Biochemist: Which surface of the target, a BACON domain-containing protein from Bacteroides, does this nanobody cover? Here are the sequences.

Target: MTYLKYILLTLITCLALSSCSNEDESVNYKPEPSPFSVKVNENTTVGAAATQITATITAGTDGWWIDVPTGSWCGFNAAVTSYTIYGSGNKTITIYIAANKTGESRTQTVTFHPTFGLAPVTVTIIQGA

Starting nanobody: EVQLVESGGGLVQTGDSLRLSCAASGSLSDAFVIAWFRQAPGKQRELVARVIRGESPIYADFAKVRFTISRDTAKQTVYLQMSSLRPEDTAVYYCAVLLNKRMYWGQGTQVTVSS

Here is the predicted structure of the unmutated complex.
């Protein structure tokens, strides 16, 4: 019944519609659900000095990536020049925070992206002046 | 941008082997995840096999013994070797890759396994 639709869709219908529909469907990477979750291990409101916090990712056997905007004052190396990292499974990662020399409080969202259609998790870091 | 095109599907009999190919229009050297999924009529898409860069492949329970995911980076091609096929393996098979923070999907190839 649906085979003819798949064949015709493969050749003619837009990749975006098929991609959106297919990517948004429940994709089970494992026999049992292994929900994607993130626990930040320190306070996400920090002072002006350079510092670091850690976050623990629970992802079963699935891959994920984490990002901030390029050029952010948060990053994934001590020099704060790494703005995307990739990983898999259960892992604790470090978010490095550059000193705030702007004189004003600032906010940065860090986004944790699971793979295969699960919803991202966001963490908001507020750094004082 | 990368396009993925699956091939190698068809009508086979129970017990047969079949090798699916997924040709990429560009380099897969930086792909973080390479996977095969399948979808039977009226069912949700399910994972068949997945490789995360630097890790051993992970298979669904139905595939662990009978199917093998692999790739040839020189040919920019991903494979699914299927053996001991059963009627319940009948589905459209899709390859997918995560590359440069973007998921790419092929259009699928039909596998039909008769009794």

Structural biologist: It covers strands bearing the target's Trp65, Asp67 and Tyr86, and loops bearing Thr61, Asp62 and Phe116. All the structures and binding outcomes we discuss are computed, not measured. Numbering is sequential along each chain, with no antibody scheme. Each design is made from, and compared with, the best so far, which we call the template.

Biochemist: What does Lys101→Ile, in the nanobody's CDR3, do?

Structural biologist: It ranks far worse. Lys101 lies against the target's Trp65 and Thr84, forms a salt bridge with Asp67, and hydrogen-bonds to Thr84 and, through its backbone, Tyr86. Isoleucine lacks the charged tip, which is probably costly, though this design has no reliable pose in which to inspect new contacts.

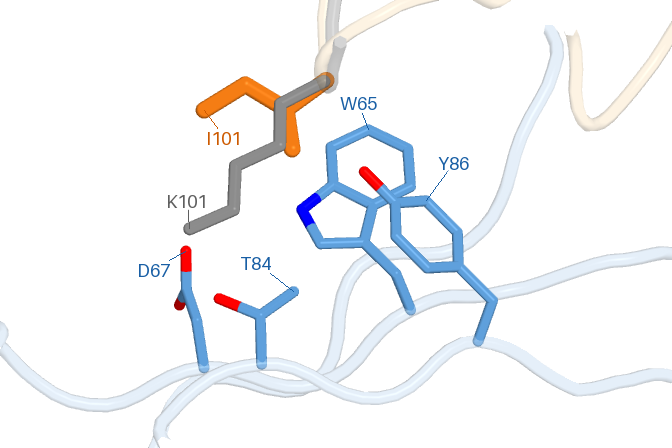
Lys101→Ile laid onto the template's pose, with the old side chain gray, the new one orange, and target residues Trp65, Asp67, Thr84 and Tyr86 blue. Throughout, dashed lines are the polar contacts of just the one model drawn; the text goes by what most predictions agree on, which may be fewer bonds.

Biochemist: And Arg50→Ser with Ile58→Tyr, both in CDR2?

Structural biologist: That design is expected to be a weaker binder. Arg50 hydrogen-bonds to the target's Thr61, pairs with the charge of Asp62 and touches Phe116, while Ile58 rests on Thr61. Serine is short and uncharged, so it probably breaks that network, but the new pose is uncertain and either replacement could be responsible.

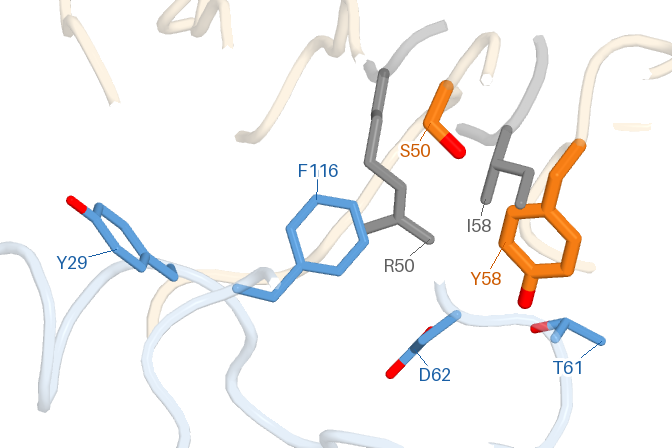
Arg50→Ser and Ile58→Tyr beside target residues Tyr29, Thr61, Asp62 and Phe116.

Biochemist: How does Lys101→Val fare?

Structural biologist: The calculation strongly disfavors it and settles on no clear pose. Valine is short and branched, so it presumably offers neither lysine's reach along the target's Trp65 nor a partner for Asp67.

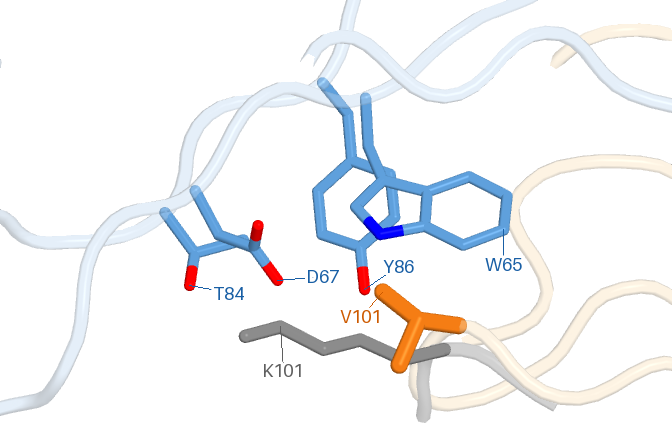
Lys101→Val on the template's pose, near target residues Trp65, Asp67 and Thr84.

Biochemist: What about Lys101→Met?

Structural biologist: It also ranks far worse, without a dependable pose. Methionine is long and flexible like lysine, so shape alone seems insufficient. The amino group that meets the target's Asp67 and Thr84 is the likely missing piece.

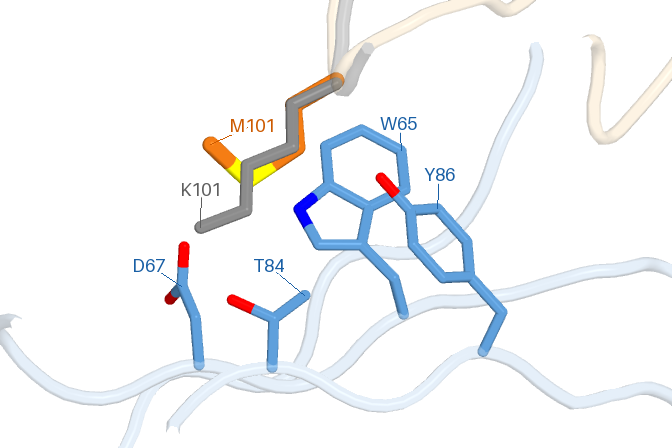
Lys101→Met on the template's pose, near target residues Trp65, Asp67 and Thr84.

Biochemist: In CDR1, what comes of Phe32→Ser with Val33→Asn?

Structural biologist: A much weaker binder is expected. Phe32 covers the target's Gly63, Tyr86 and Gly87, where the glycines leave room for a ring to approach the backbone, and Val33 touches Phe116. Small polar residues probably give up that nonpolar packing, although their placement is unclear and their effects cannot be separated.

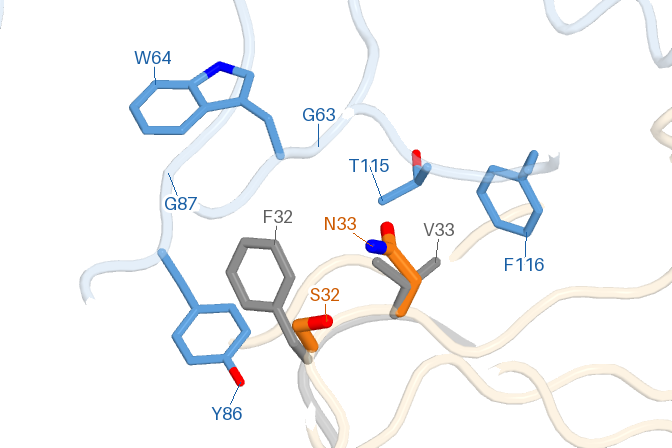
Phe32→Ser and Val33→Asn on the template's pose, with target residues Gly63, Tyr86, Gly87 and Phe116.

Biochemist: Where does Lys101→Asn rank?

Structural biologist: Far worse than the template, and its pose is unresolved. Asparagine can form hydrogen bonds, but it is short and neutral, which suggests that polarity alone does not satisfy the target's Asp67.

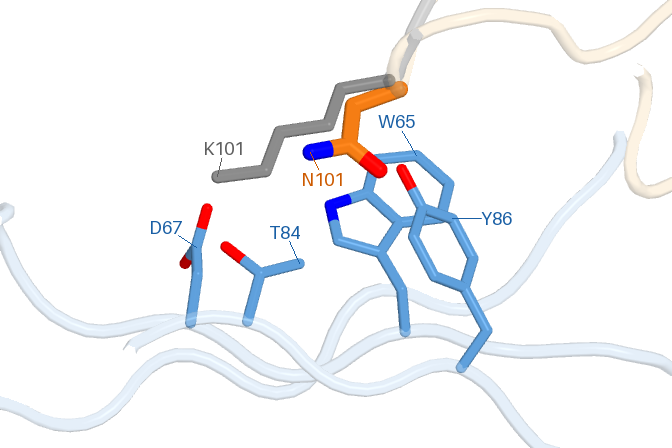
Lys101→Asn on the template's pose, near target residues Trp65, Asp67 and Thr84.

Biochemist: Suppose CDR2 takes Ile52→Val and Ile58→Val.

Structural biologist: The pair is disfavored by the calculation. Ile52 sits against the target's Asp62 and Ser88, and Ile58 against Thr61. Each valine is one carbon smaller and may loosen the fit, but there is no trustworthy pose to confirm it.

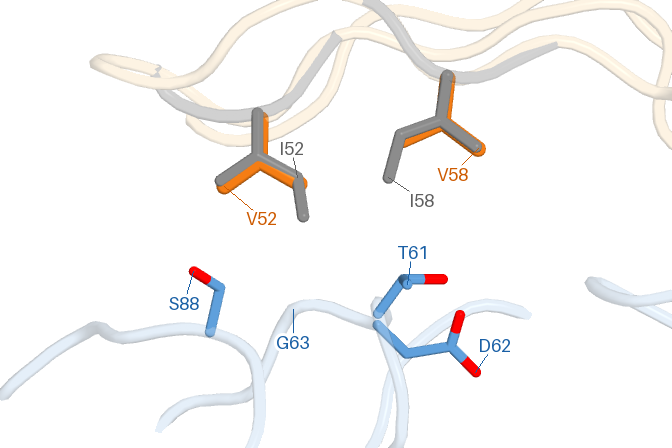
Ile52→Val and Ile58→Val on the template's pose, with target residues Thr61, Asp62 and Ser88.

Biochemist: And Arg50→Met together with Ile58→Val?

Structural biologist: That ranks far worse, with no settled pose. Methionine cannot reproduce arginine's salt bridge to the target's Asp62 or its hydrogen bonds to Thr61. That is a plausible cause, though the smaller residue at 58 may contribute.

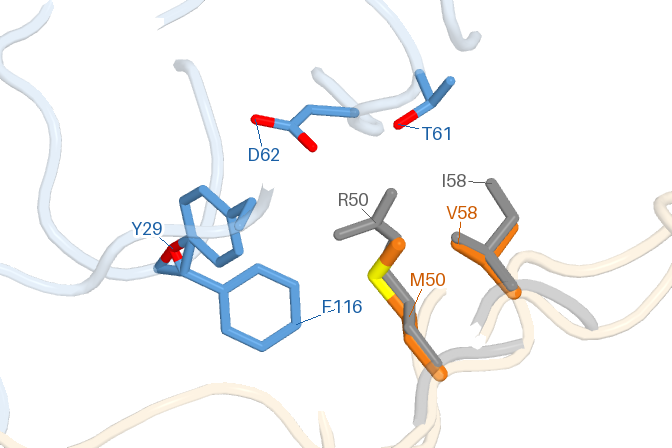
Arg50→Met and Ile58→Val on the template's pose, with target residues Thr61, Asp62 and Phe116.

Biochemist: What happens with Lys101→Tyr?

Structural biologist: It is expected to be a much weaker binder. A ring could in principle stack on the target's Trp65, but no convincing pose emerges, and tyrosine brings no positive charge to Asp67.

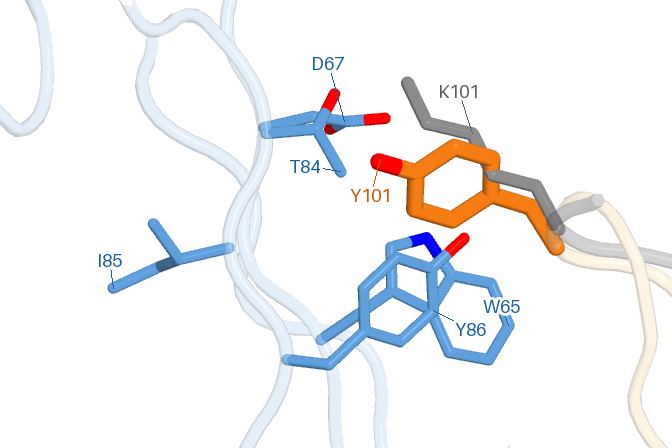
Lys101→Tyr on the template's pose, near target residues Trp65, Asp67, Thr84 and Tyr86.

Biochemist: How about Ile52→Arg alone?

Structural biologist: The calculation strongly disfavors it. Isoleucine touches the target's Asp62 and Ser88, so a positive charge might look attractive, but the nanobody's Arg50 already pairs with Asp62. A second arginine may crowd or repel it, a tentative reading given the uncertain pose.

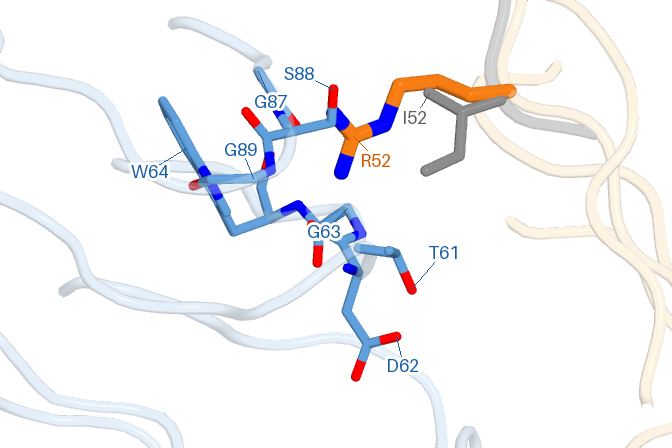
Ile52→Arg on the template's pose, with target residues Asp62, Gly63 and Ser88.

Biochemist: What does Ile52→Phe with Glu55→Thr, also in CDR2, give?

Structural biologist: It ranks better and becomes the template. Ile52 touches the target's Asp62 and Ser88, whereas Phe52 reaches Asp62, Gly63, Thr115 and Phe116. Glu55's hydrogen bond to Ser88 gives way to a glancing contact from threonine. As the nanobody shifts, its framework Arg45 gains a backbone hydrogen bond with the target's Asn28, while its Arg50 loses the hydrogen bonds to Thr61 and the packing on Asp62. The ring's broader contact may outweigh these losses, but neither replacement is tested alone.

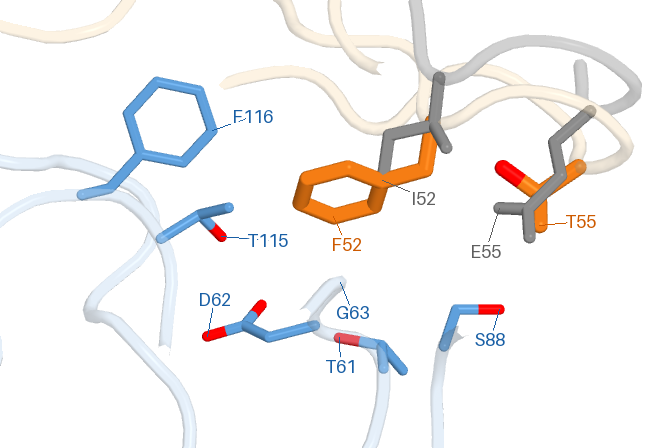
Ile52→Phe and Glu55→Thr beside target residues Asp62, Gly63, Ser88, Thr115 and Phe116.

Biochemist: On that template, what does Ile58→Arg do?

Structural biologist: It is favored by the calculation and carried forward. Arginine rests on the target's Thr61, as isoleucine does, but the pose moves and the nanobody's Arg50 regains hydrogen bonding to Thr61. That may explain the gain, despite the nanobody's Phe32, Phe37 and Arg45 losing contacts with the target's Gly87, Val27 and Asn28, respectively.

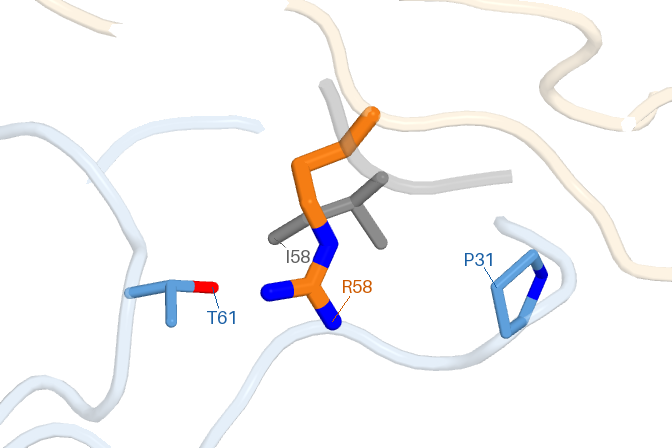
Ile58→Arg beside target residues Pro31 and Thr61.

Biochemist: Back in CDR1, how does Phe32→His compare?

Structural biologist: It ranks far worse. In this template, Phe32 lies on the target's Gly63, Trp64 and Tyr86. The histidine design cannot be placed reliably, and its smaller, more polar ring probably suits this aromatic patch poorly.

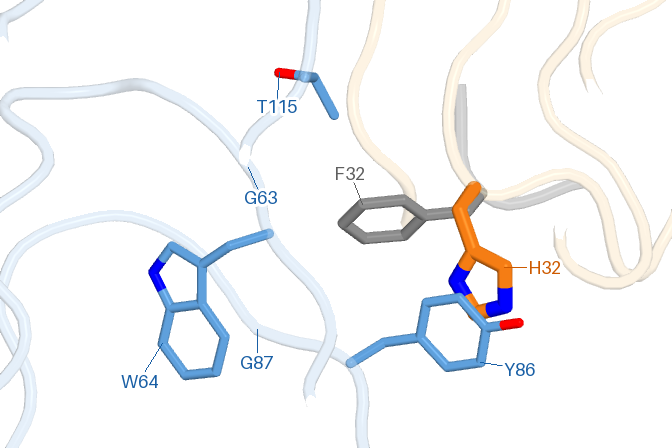
Phe32→His on the template's pose, with target residues Gly63, Trp64 and Tyr86.

Biochemist: And next door, Val33→Gly?

Structural biologist: That is expected to be a much weaker binder. Valine touches the target's Phe116, while glycine holds no lasting contact. The pose shifts and the nanobody's Phe32 picks up the target's Gly87, but this apparently cannot make up for the missing side chain.

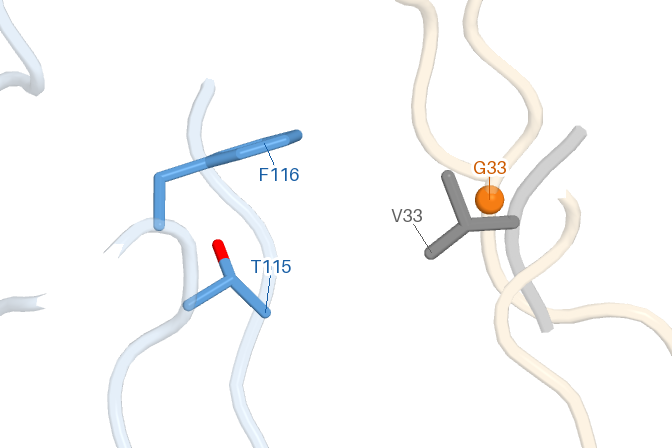
Val33→Gly beside target residues Thr115 and Phe116.

Biochemist: What about Arg50→His with Arg58→His?

Structural biologist: The design is strongly disfavored by the calculation. His50 still touches the target's Phe116 and His58 still touches Thr61, but Arg50's hydrogen bonds to Thr61 and salt bridge with Asp62 are gone. The nanobody also shifts, and its Lys101 stops packing against the target's Asp67. Shorter, mostly neutral histidines seem unable to sustain the polar network, though the two replacements share the result.

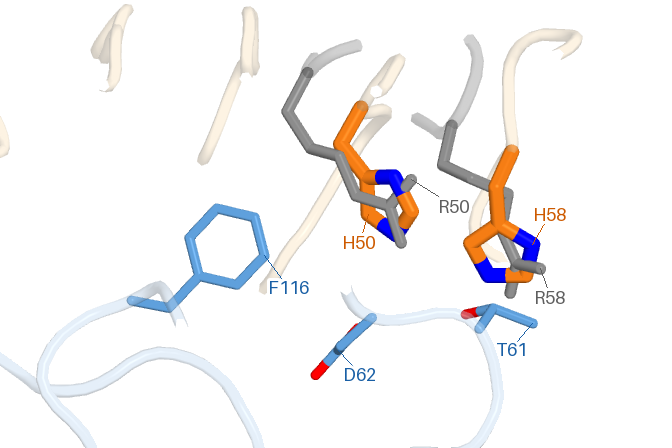
Arg50→His and Arg58→His beside target residues Thr61, Asp62 and Phe116.

Biochemist: How does Val33→Leu fare?

Structural biologist: It is expected to be a stronger binder, so it becomes the template. Like valine, leucine meets the target's Phe116, and elsewhere the nanobody's Arg58 gains a hydrogen bond to the target's Thr61. The larger nonpolar side chain may fit the ring more snugly, which would agree with the glycine result.

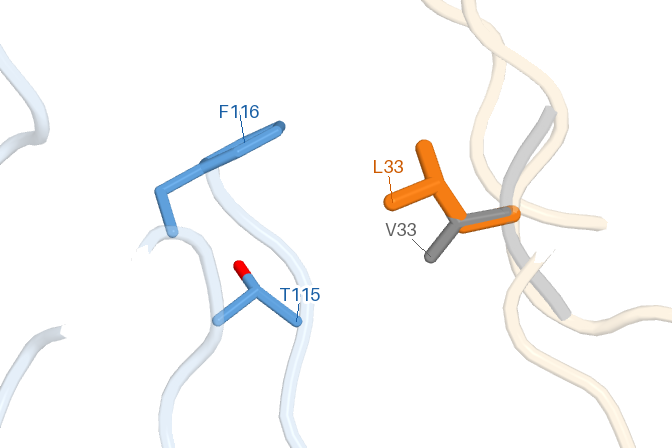
Val33→Leu beside target residues Thr115 and Phe116.

Biochemist: What follows from Phe52→Trp?

Structural biologist: It ranks far worse. Tryptophan keeps phenylalanine's contacts with the target's Asp62, Gly63, Thr115 and Phe116, adding Ser88 and a hydrogen bond to Thr61's backbone. In the shifted pose, the nanobody's Arg45 and Trp105 also meet the target's Val27 and Tyr29, respectively. These contacts do not explain the result, and having more of them is no guarantee of a better rank.

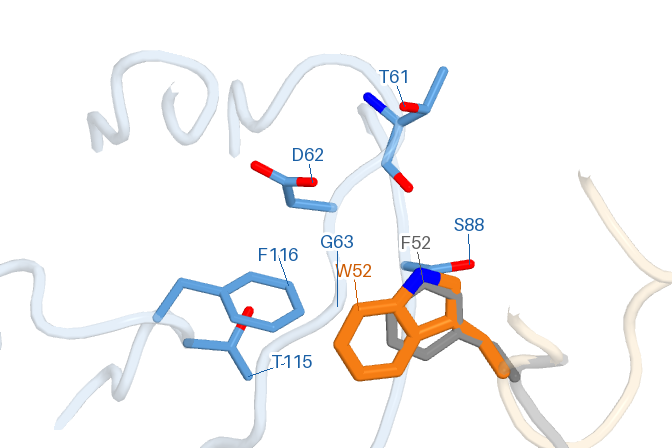
Phe52→Trp with the template laid onto the new pose, near target residues Thr61, Asp62, Ser88 and Phe116.

Biochemist: And Lys101→Phe?

Structural biologist: The calculation strongly disfavors it and finds no reliable pose. In this template, lysine still lies along the target's Trp65 and bonds to Asp67 and Thr84. Phenylalanine can make neither polar interaction, which probably accounts for the drop.

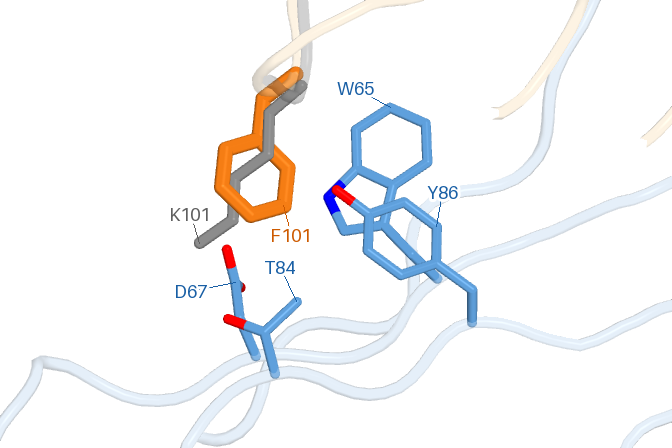
Lys101→Phe on the template's pose, near target residues Trp65, Asp67 and Thr84.

Biochemist: Which design is best overall?

Structural biologist: The one carrying Val33→Leu, Ile52→Phe, Glu55→Thr and Ile58→Arg. It ranks far better than the start, and its interface is predicted with confidence.

Its sequence is: EVQLVESGGGLVQTGDSLRLSCAASGSLSDAFLIAWFRQAPGKQRELVARVFRGTSPRYADFAKVRFTISRDTAKQTVYLQMSSLRPEDTAVYYCAVLLNKRMYWGQGTQVTVSS

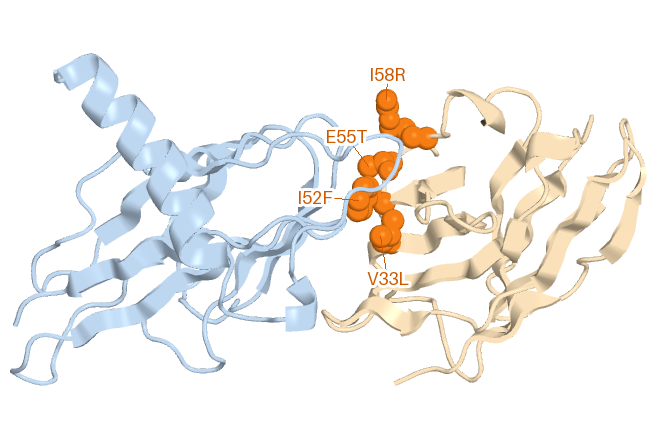
The whole final complex, with the target pale blue, the nanobody pale orange, and side chains that differ from the start as orange spheres.

Biochemist: So what does this target want from a binder?

Structural biologist: The predictions favor two long, positively charged anchors: Lys101 facing the target's Asp67, Thr84 and Trp65, and Arg50 facing its Asp62 and Thr61. Arg58 adds support at Thr61. They also favor nonpolar packing, with Phe32 on the target's Gly63, Trp64 and Tyr86, and Leu33 and Phe52 against its Phe116, although Phe52 is only ever tested alongside Thr55. The nanobody's Phe37, Glu46, Leu47 and Leu98 complete the modelled interface but are never varied.

The calculations argue against neutral residues at 101, whatever their shape, smaller or more polar ones at 32, glycine at 33, and arginine or tryptophan at 52. Every design lacking Arg50 also ranks worse, though each changes position 58 too.